Engineer: The target is a DUF5611 domain-containing protein: MKVSKAFYPTSCKHILGDSISEYKFKRGFKPETERIKNVLEEVFQVEPQNDGDKLVIQYGAIKELKAWVENKKLFVETRSDLSVKDQDVILDTNKKFRDFLEEATGYTAKERLKMAKKEVSGEEK

The starting nanobody, numbered sequentially like the target, is: QLQLVESGGGLVQAGGSMRLSCAASRNIIYYSMGWHRQAPGKQRELVAKIRLQKTNYADSVKGRFTISRDNTKNTVYLQMNSLKVEDTAVYYCAAERKSRGEDYWGQGTQVTVSS

The two are predicted to dock like this:
Amino acid sequence: MKVSKAFYPTSCKHILGDSISEYKFKRGFKPETERIKNVLEEVFQVEPQNDGDKLVIQYGAIKELKAWVENKKLFVETRSDLSVKDQDVILDTNKKFRDFLEEATGYTAKERLKMAKKEVSGEEK
Amino acid sequence: QLQLVESGGGLVQAGGSMRLSCAASRNIIYYSMGWHRQAPGKQRELVAKIRLQKTNYADSVKGRFTISRDNTKNTVYLQMNSLKVEDTAVYYCAAERKSRGEDYWGQGTQVTVSS
């Protein structure tokens, strides 16, 4: 079985396991599990399952999305459903994931990219 | 801000039908949408709701009322059939988004069912 960060139909390198990312919350966006549950429900229109303190959904081309709050940050772990080939499903899934991150964190994808560039270029801890 | 504007209310005879509409000022795709009503001297009560693509109805209206939504038109409807005098009330459209602590209400539309 082949798994990768960005789904590789043909790959010289296999990336086994899941993609885990952490996100900061913008001011006014509380780092609270119940709020994150509401965002998941509203964006994906599904009721999340609980896995301990983690919220779990399946949607479109995402086989599993786990979300949780730790140290006032949002953590998101995803596994792609490699069997999904329908481009409309893939595009919808990607849009919903971006919407989820924006609604949960308060930052747009553009803002998150800018923050990630600052972090790579040597931001202070 | 989300603005909700109800229309379609008025006077109708018992046994008749009426369709209420609720126009939203922007996209409602991520909102739970519902209809509530308030009769004179009573508390406002939920009539029908769409949440997580499921519909819920008050027992008093099941089988007679149907809630629906058209997200492309940012509009929610309440089809009311077999109307009874006790359905007389002001009907309010409501939109809820718990993740943002948002709870929006329309101004209401009067429905009067005469015998």

Analyst: All structures and binding effects here are computed, not measured.

Engineer: How does L52N affect the binder's affinity?

Analyst: Predicted affinity falls sharply. In CDR2, L52 rests against target E41, Q45 and E47, while the asparagine variant has no reliable pose. A polar amide probably cannot replace leucine's nonpolar packing.

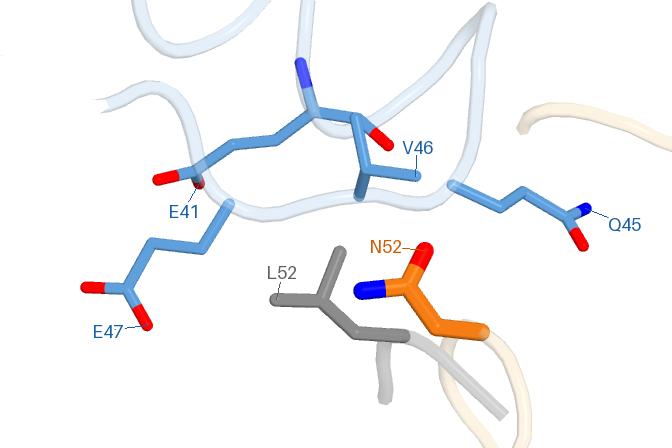
L52N, with the old side chain gray, the new one orange, and target E41, Q45, V46 and E47 blue. In every panel, a dashed line is a polar contact in that particular model; a bond that most other predictions lack is treated as absent in the text.

Engineer: Could R100K cost the binder some grip?

Analyst: No, the modelled grip stays about the same. Either residue at this CDR3 position forms a salt bridge with target E103, suggesting that a positive charge suffices. The working design keeps R100.

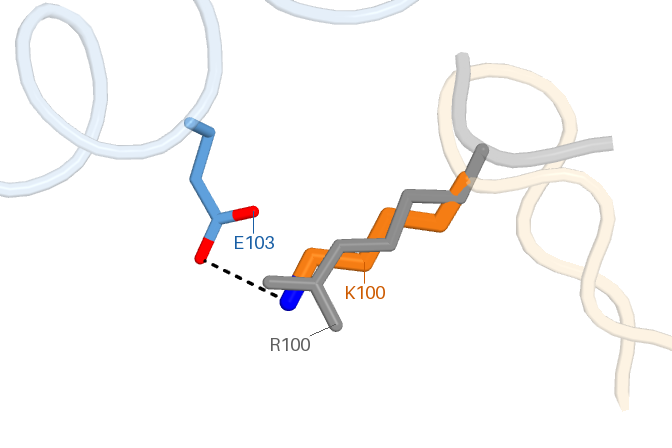
R100K beside target E103.

Engineer: Is the K98D variant stronger or weaker than the working design?

Analyst: Much weaker, by prediction. K98 in CDR3 lies against target N38, and its backbone hydrogen-bonds to target E42. Aspartate yields no dependable pose, perhaps because this acidic surface repels it.

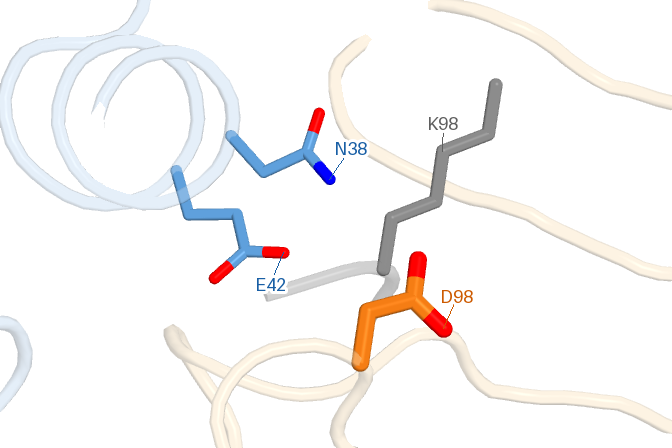
K98D with target N38 and E42.

Engineer: Does the R97S variant hold on as well as before?

Analyst: No, it is expected to hold far less well. R97 in CDR3 packs against target E42 and forms salt bridges with E42 and E103. Serine lacks that reach and charge, which may explain why no convincing complex emerges.

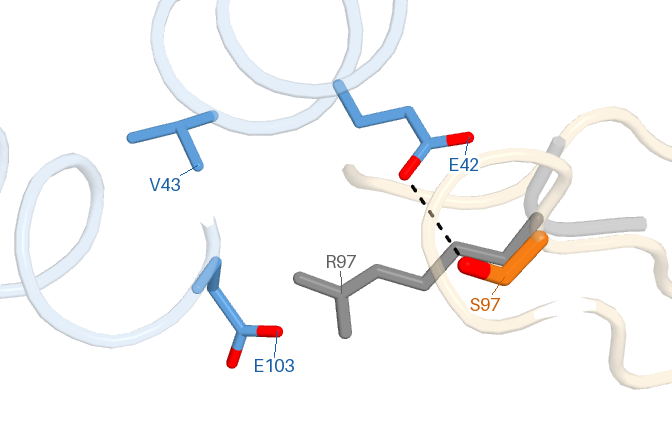
R97S near target E42, V43 and E103.

Engineer: What does Y30W do to affinity?

Analyst: Computed affinity increases. Y30 in CDR1 contacts target E42, V43 and D99, hydrogen-bonding to D99. Tryptophan loses that bond but keeps the packing and reaches target E103, so its broader ring plausibly more than compensates. W30 joins the working design.

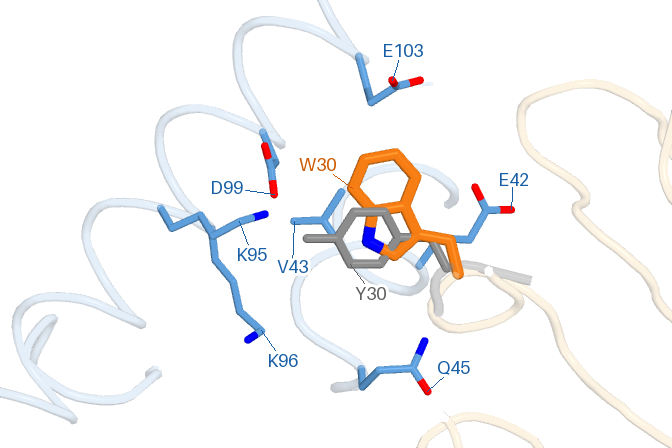
Y30W among target E42, V43, D99 and E103.

Engineer: Could L52H loosen the grip?

Analyst: Yes, the predicted grip loosens. Leucine here touches target E41, Q45, V46 and E47. Histidine adds a hydrogen bond to the E41 backbone but gives up V46 and E47, and binder R97 stops packing against target E42. The bond apparently cannot repay those losses.

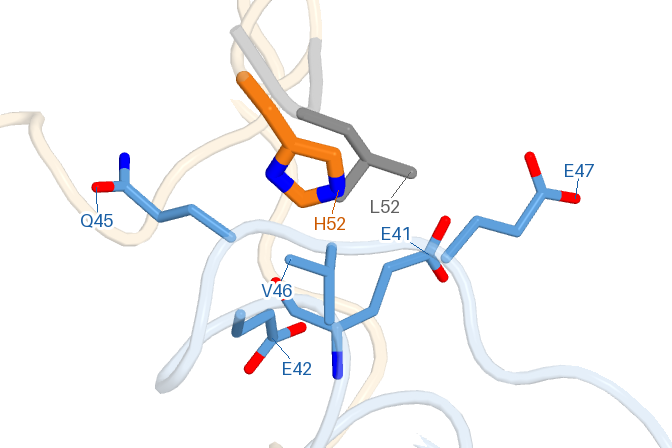
L52H with target E41, Q45, V46 and E47.

Engineer: With W30 in place, is the K98D variant stronger or weaker?

Analyst: Far weaker again in the prediction. No trustworthy pose replaces lysine's contacts with target N38 and E42, so the tryptophan does not rescue this charge reversal.

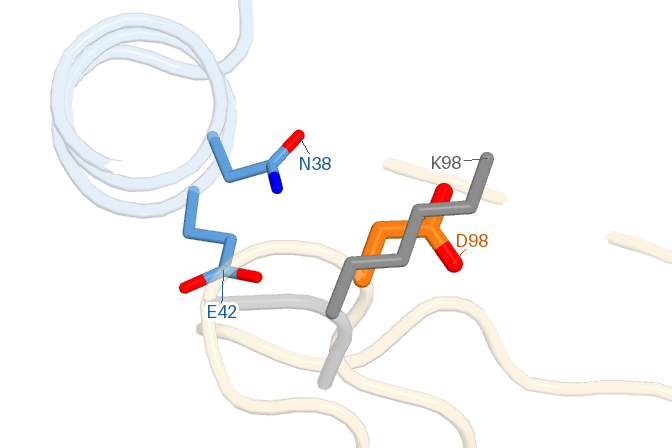
K98D laid onto the earlier design's pose, beside target N38 and E42.

Engineer: Does the S99V variant hold on just as well?

Analyst: No, its modelled hold is much poorer. Binder S99 in CDR3 nestles against target N38 and V39, hydrogen-bonding to E42 through both backbone and side chain. Valine gives no credible pose; it removes the hydroxyl and may crowd the target helix.

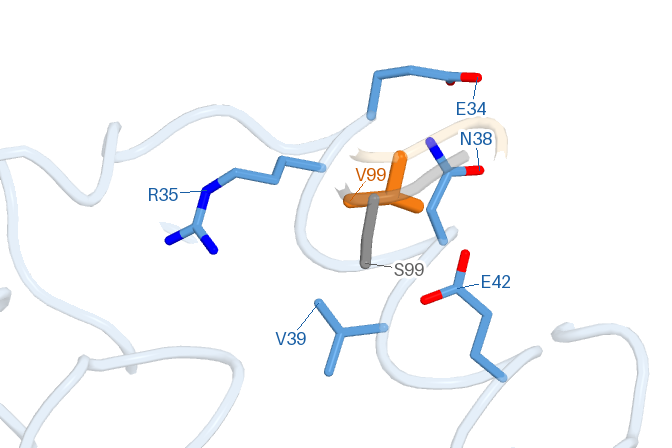
S99V laid onto the earlier design's pose, near target N38, V39 and E42.

Engineer: How does R97S affect affinity alongside W30?

Analyst: Predicted affinity again drops steeply, and the binder's placement becomes uncertain. Arginine's salt bridges to target E42 and E103 seem to matter here too.

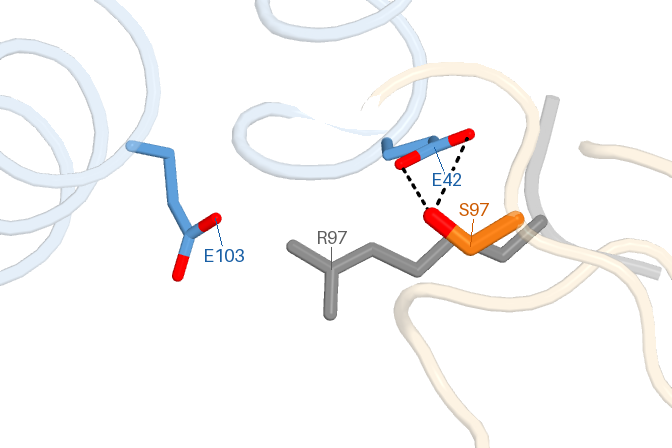
R97S beside target E42 and E103.

Engineer: Could S99A cost some grip?

Analyst: Yes, a great deal of the computed grip. Alanine lacks the hydroxyl that bonds to target E42, and no reliable pose results. Since alanine is small, the missing bond is a likelier cause than crowding.

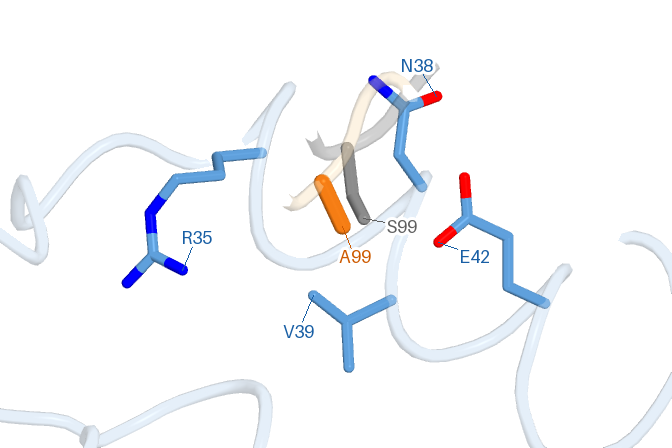
S99A with target R35, N38, V39 and E42.

Engineer: Is the D103T variant a stronger or weaker binder?

Analyst: Stronger, as modelled. Neither residue at this CDR3 position touches the target steadily, though K54 in CDR2 gains a salt bridge to target E47. Removing a negative charge may suit the acidic site, but local contacts do not explain the gain. T103 is carried forward.

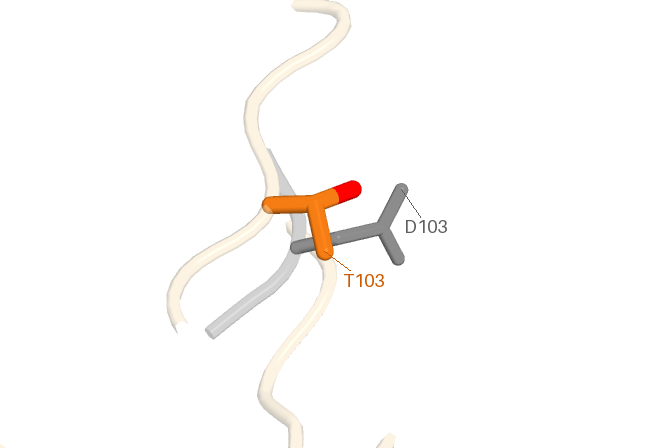
D103T, with no target residue close enough to be drawn.

Engineer: Does the binder hold on as well with the reversion W30Y?

Analyst: No, its predicted hold is far weaker. Tyrosine regains the hydrogen bond to target D99 and touches K96, but loses target E103, while binder R97 no longer packs against target E42. Tryptophan again seems the better-fitting ring.

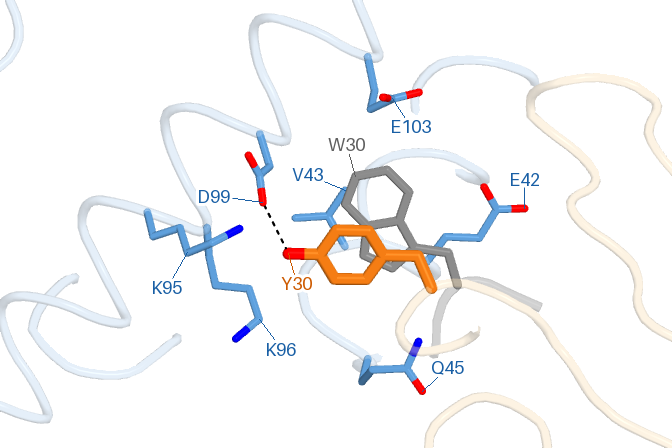
W30Y among target E42, V43, K96, D99 and E103.

Engineer: What is the effect of S99M on affinity?

Analyst: Expected affinity decreases greatly, with no dependable pose. Methionine is probably too long for serine's place against target N38 and V39, and it has no hydroxyl to offer E42.

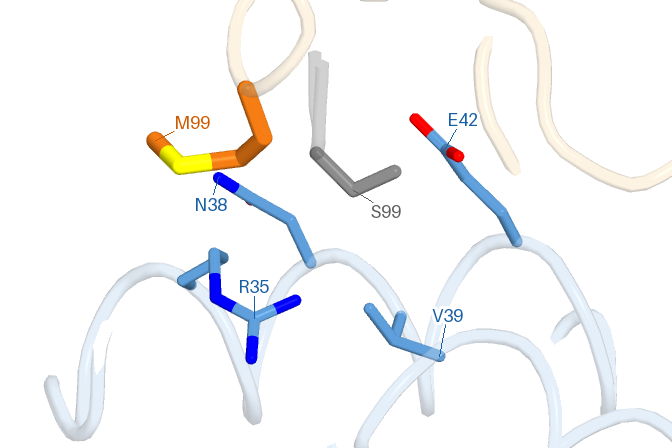
S99M near target R35, N38, V39 and E42.

Engineer: Could S99A cost grip now that the binder carries T103?

Analyst: No, this time the predicted grip is about unchanged. Alanine keeps the packing against target N38 and V39 and the backbone bond to E42. Binder R51 gains a salt bridge to E42, possibly offsetting the lost hydroxyl. Tolerance for alanine thus appears to depend on the surrounding sequence. The working design retains S99.

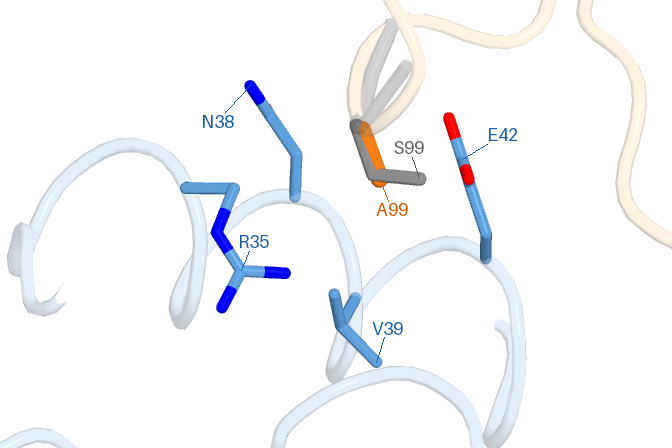
S99A beside target R35, N38, V39 and E42.

Engineer: Is the L52D variant stronger or weaker than the working design?

Analyst: Much weaker in the model, which cannot place it with confidence. Aspartate removes leucine's nonpolar surface and probably repels target E41 and E47.

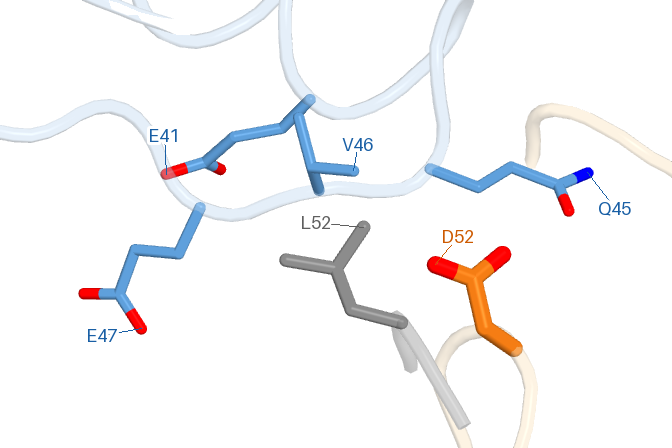
L52D with target E41, Q45, V46 and E47.

Engineer: Does the K98Q variant hold on as well as before?

Analyst: No, its computed hold is far poorer. Glutamine preserves the contact with target N38 and the backbone bond to E42, although binder R97 loses its packing against E42. That hardly explains so large a drop; lysine's positive charge may contribute at longer range.

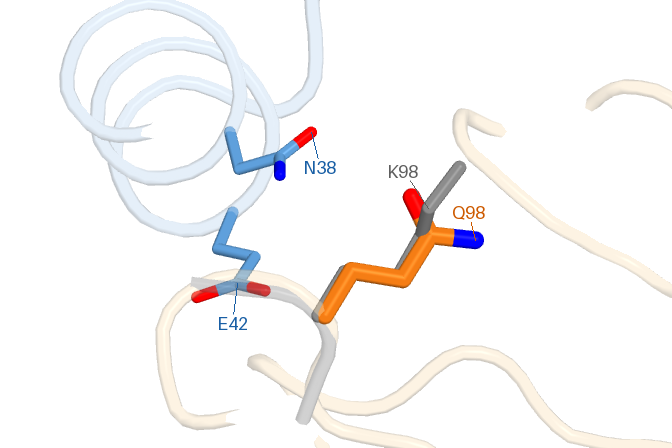
K98Q beside target N38 and E42.

Engineer: How does L52S change affinity?

Analyst: Predicted affinity falls a long way. Serine hydrogen-bonds to the backbone and side chain of target E41 and still touches Q45. However, leucine's packing against E41 and E47 disappears, as does that of binder R97 against target E42. Hydrogen bonds again look like a poor trade here.

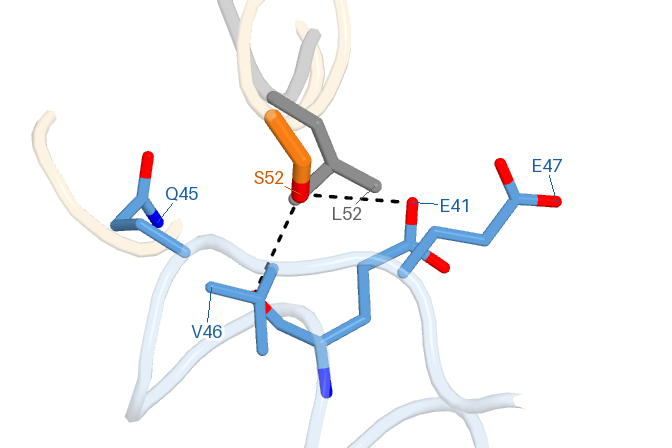
L52S near target E41, Q45, V46 and E47.

Engineer: Could W30R cost the binder some grip?

Analyst: No, the modelled grip tightens. Arginine loses contact with target E103 but still lies along E42, V43 and D99, and adds a salt bridge to D99. Binder R51 also gains one with target E42. These pairings seem to outweigh the nearby positive charge of target K95. R30 enters the working design.

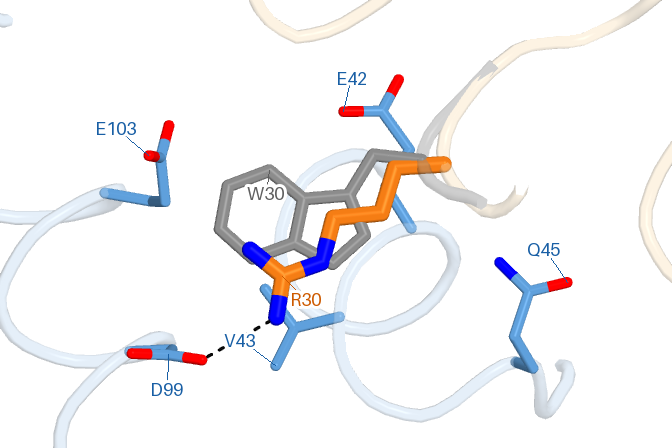
W30R among target E42, V43, D99 and E103.

Engineer: Is the L52T variant stronger or weaker?

Analyst: Far weaker, by prediction. Threonine hydrogen-bonds to target E41 and touches Q45, and binder R51 gains a hydrogen bond to target N38. Leucine's packing against E41 and E47 is lost, which presumably matters more.

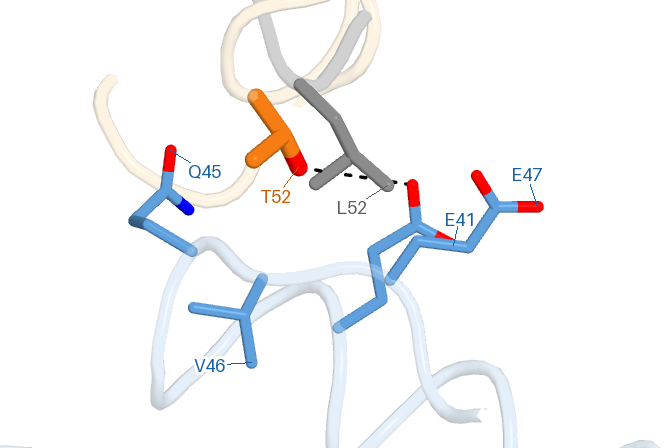
L52T with target E41, Q45, V46 and E47.

Engineer: Which design is best overall?

Analyst: The one carrying the substitutions Y30R/D103T, predicted to bind far better than the start: QLQLVESGGGLVQAGGSMRLSCAASRNIIRYSMGWHRQAPGKQRELVAKIRLQKTNYADSVKGRFTISRDNTKNTVYLQMNSLKVEDTAVYYCAAERKSRGETYWGQGTQVTVSS

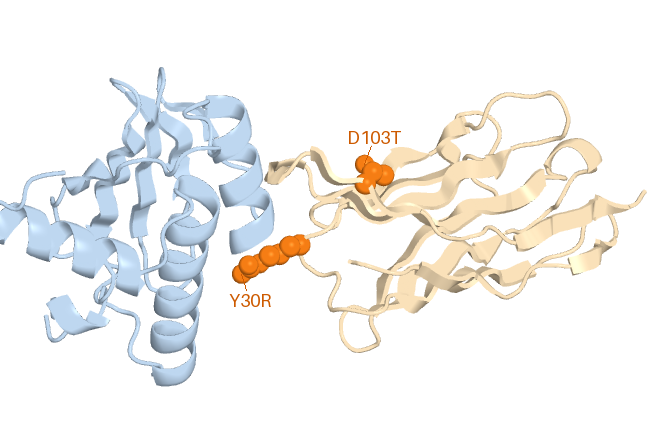
The final complex, with the target pale blue, the binder pale orange and the side chains changed from the start as orange spheres.

Engineer: What does this target want from a binder?

Analyst: The predictions favor positive side chains facing its acidic, largely helical surface. Binder R30 pairs with target D99, R51 with E41 and E42, K54 with E47, R97 with E42 and E103, and R100 with E103. At binder position 30, arginine is preferred to tryptophan, and tryptophan to tyrosine. Lysine serves about as well as arginine at 100, and threonine beats aspartate at 103 without steady contact.

They also favor nonpolar leucine at 52, against target E41 and the loop bearing Q45 and E47, and a small residue at 99, where serine is more dependable than alanine. They argue against polar or acidic replacements at 52, bulk at 99, and giving up the positive side chains of R97 or K98.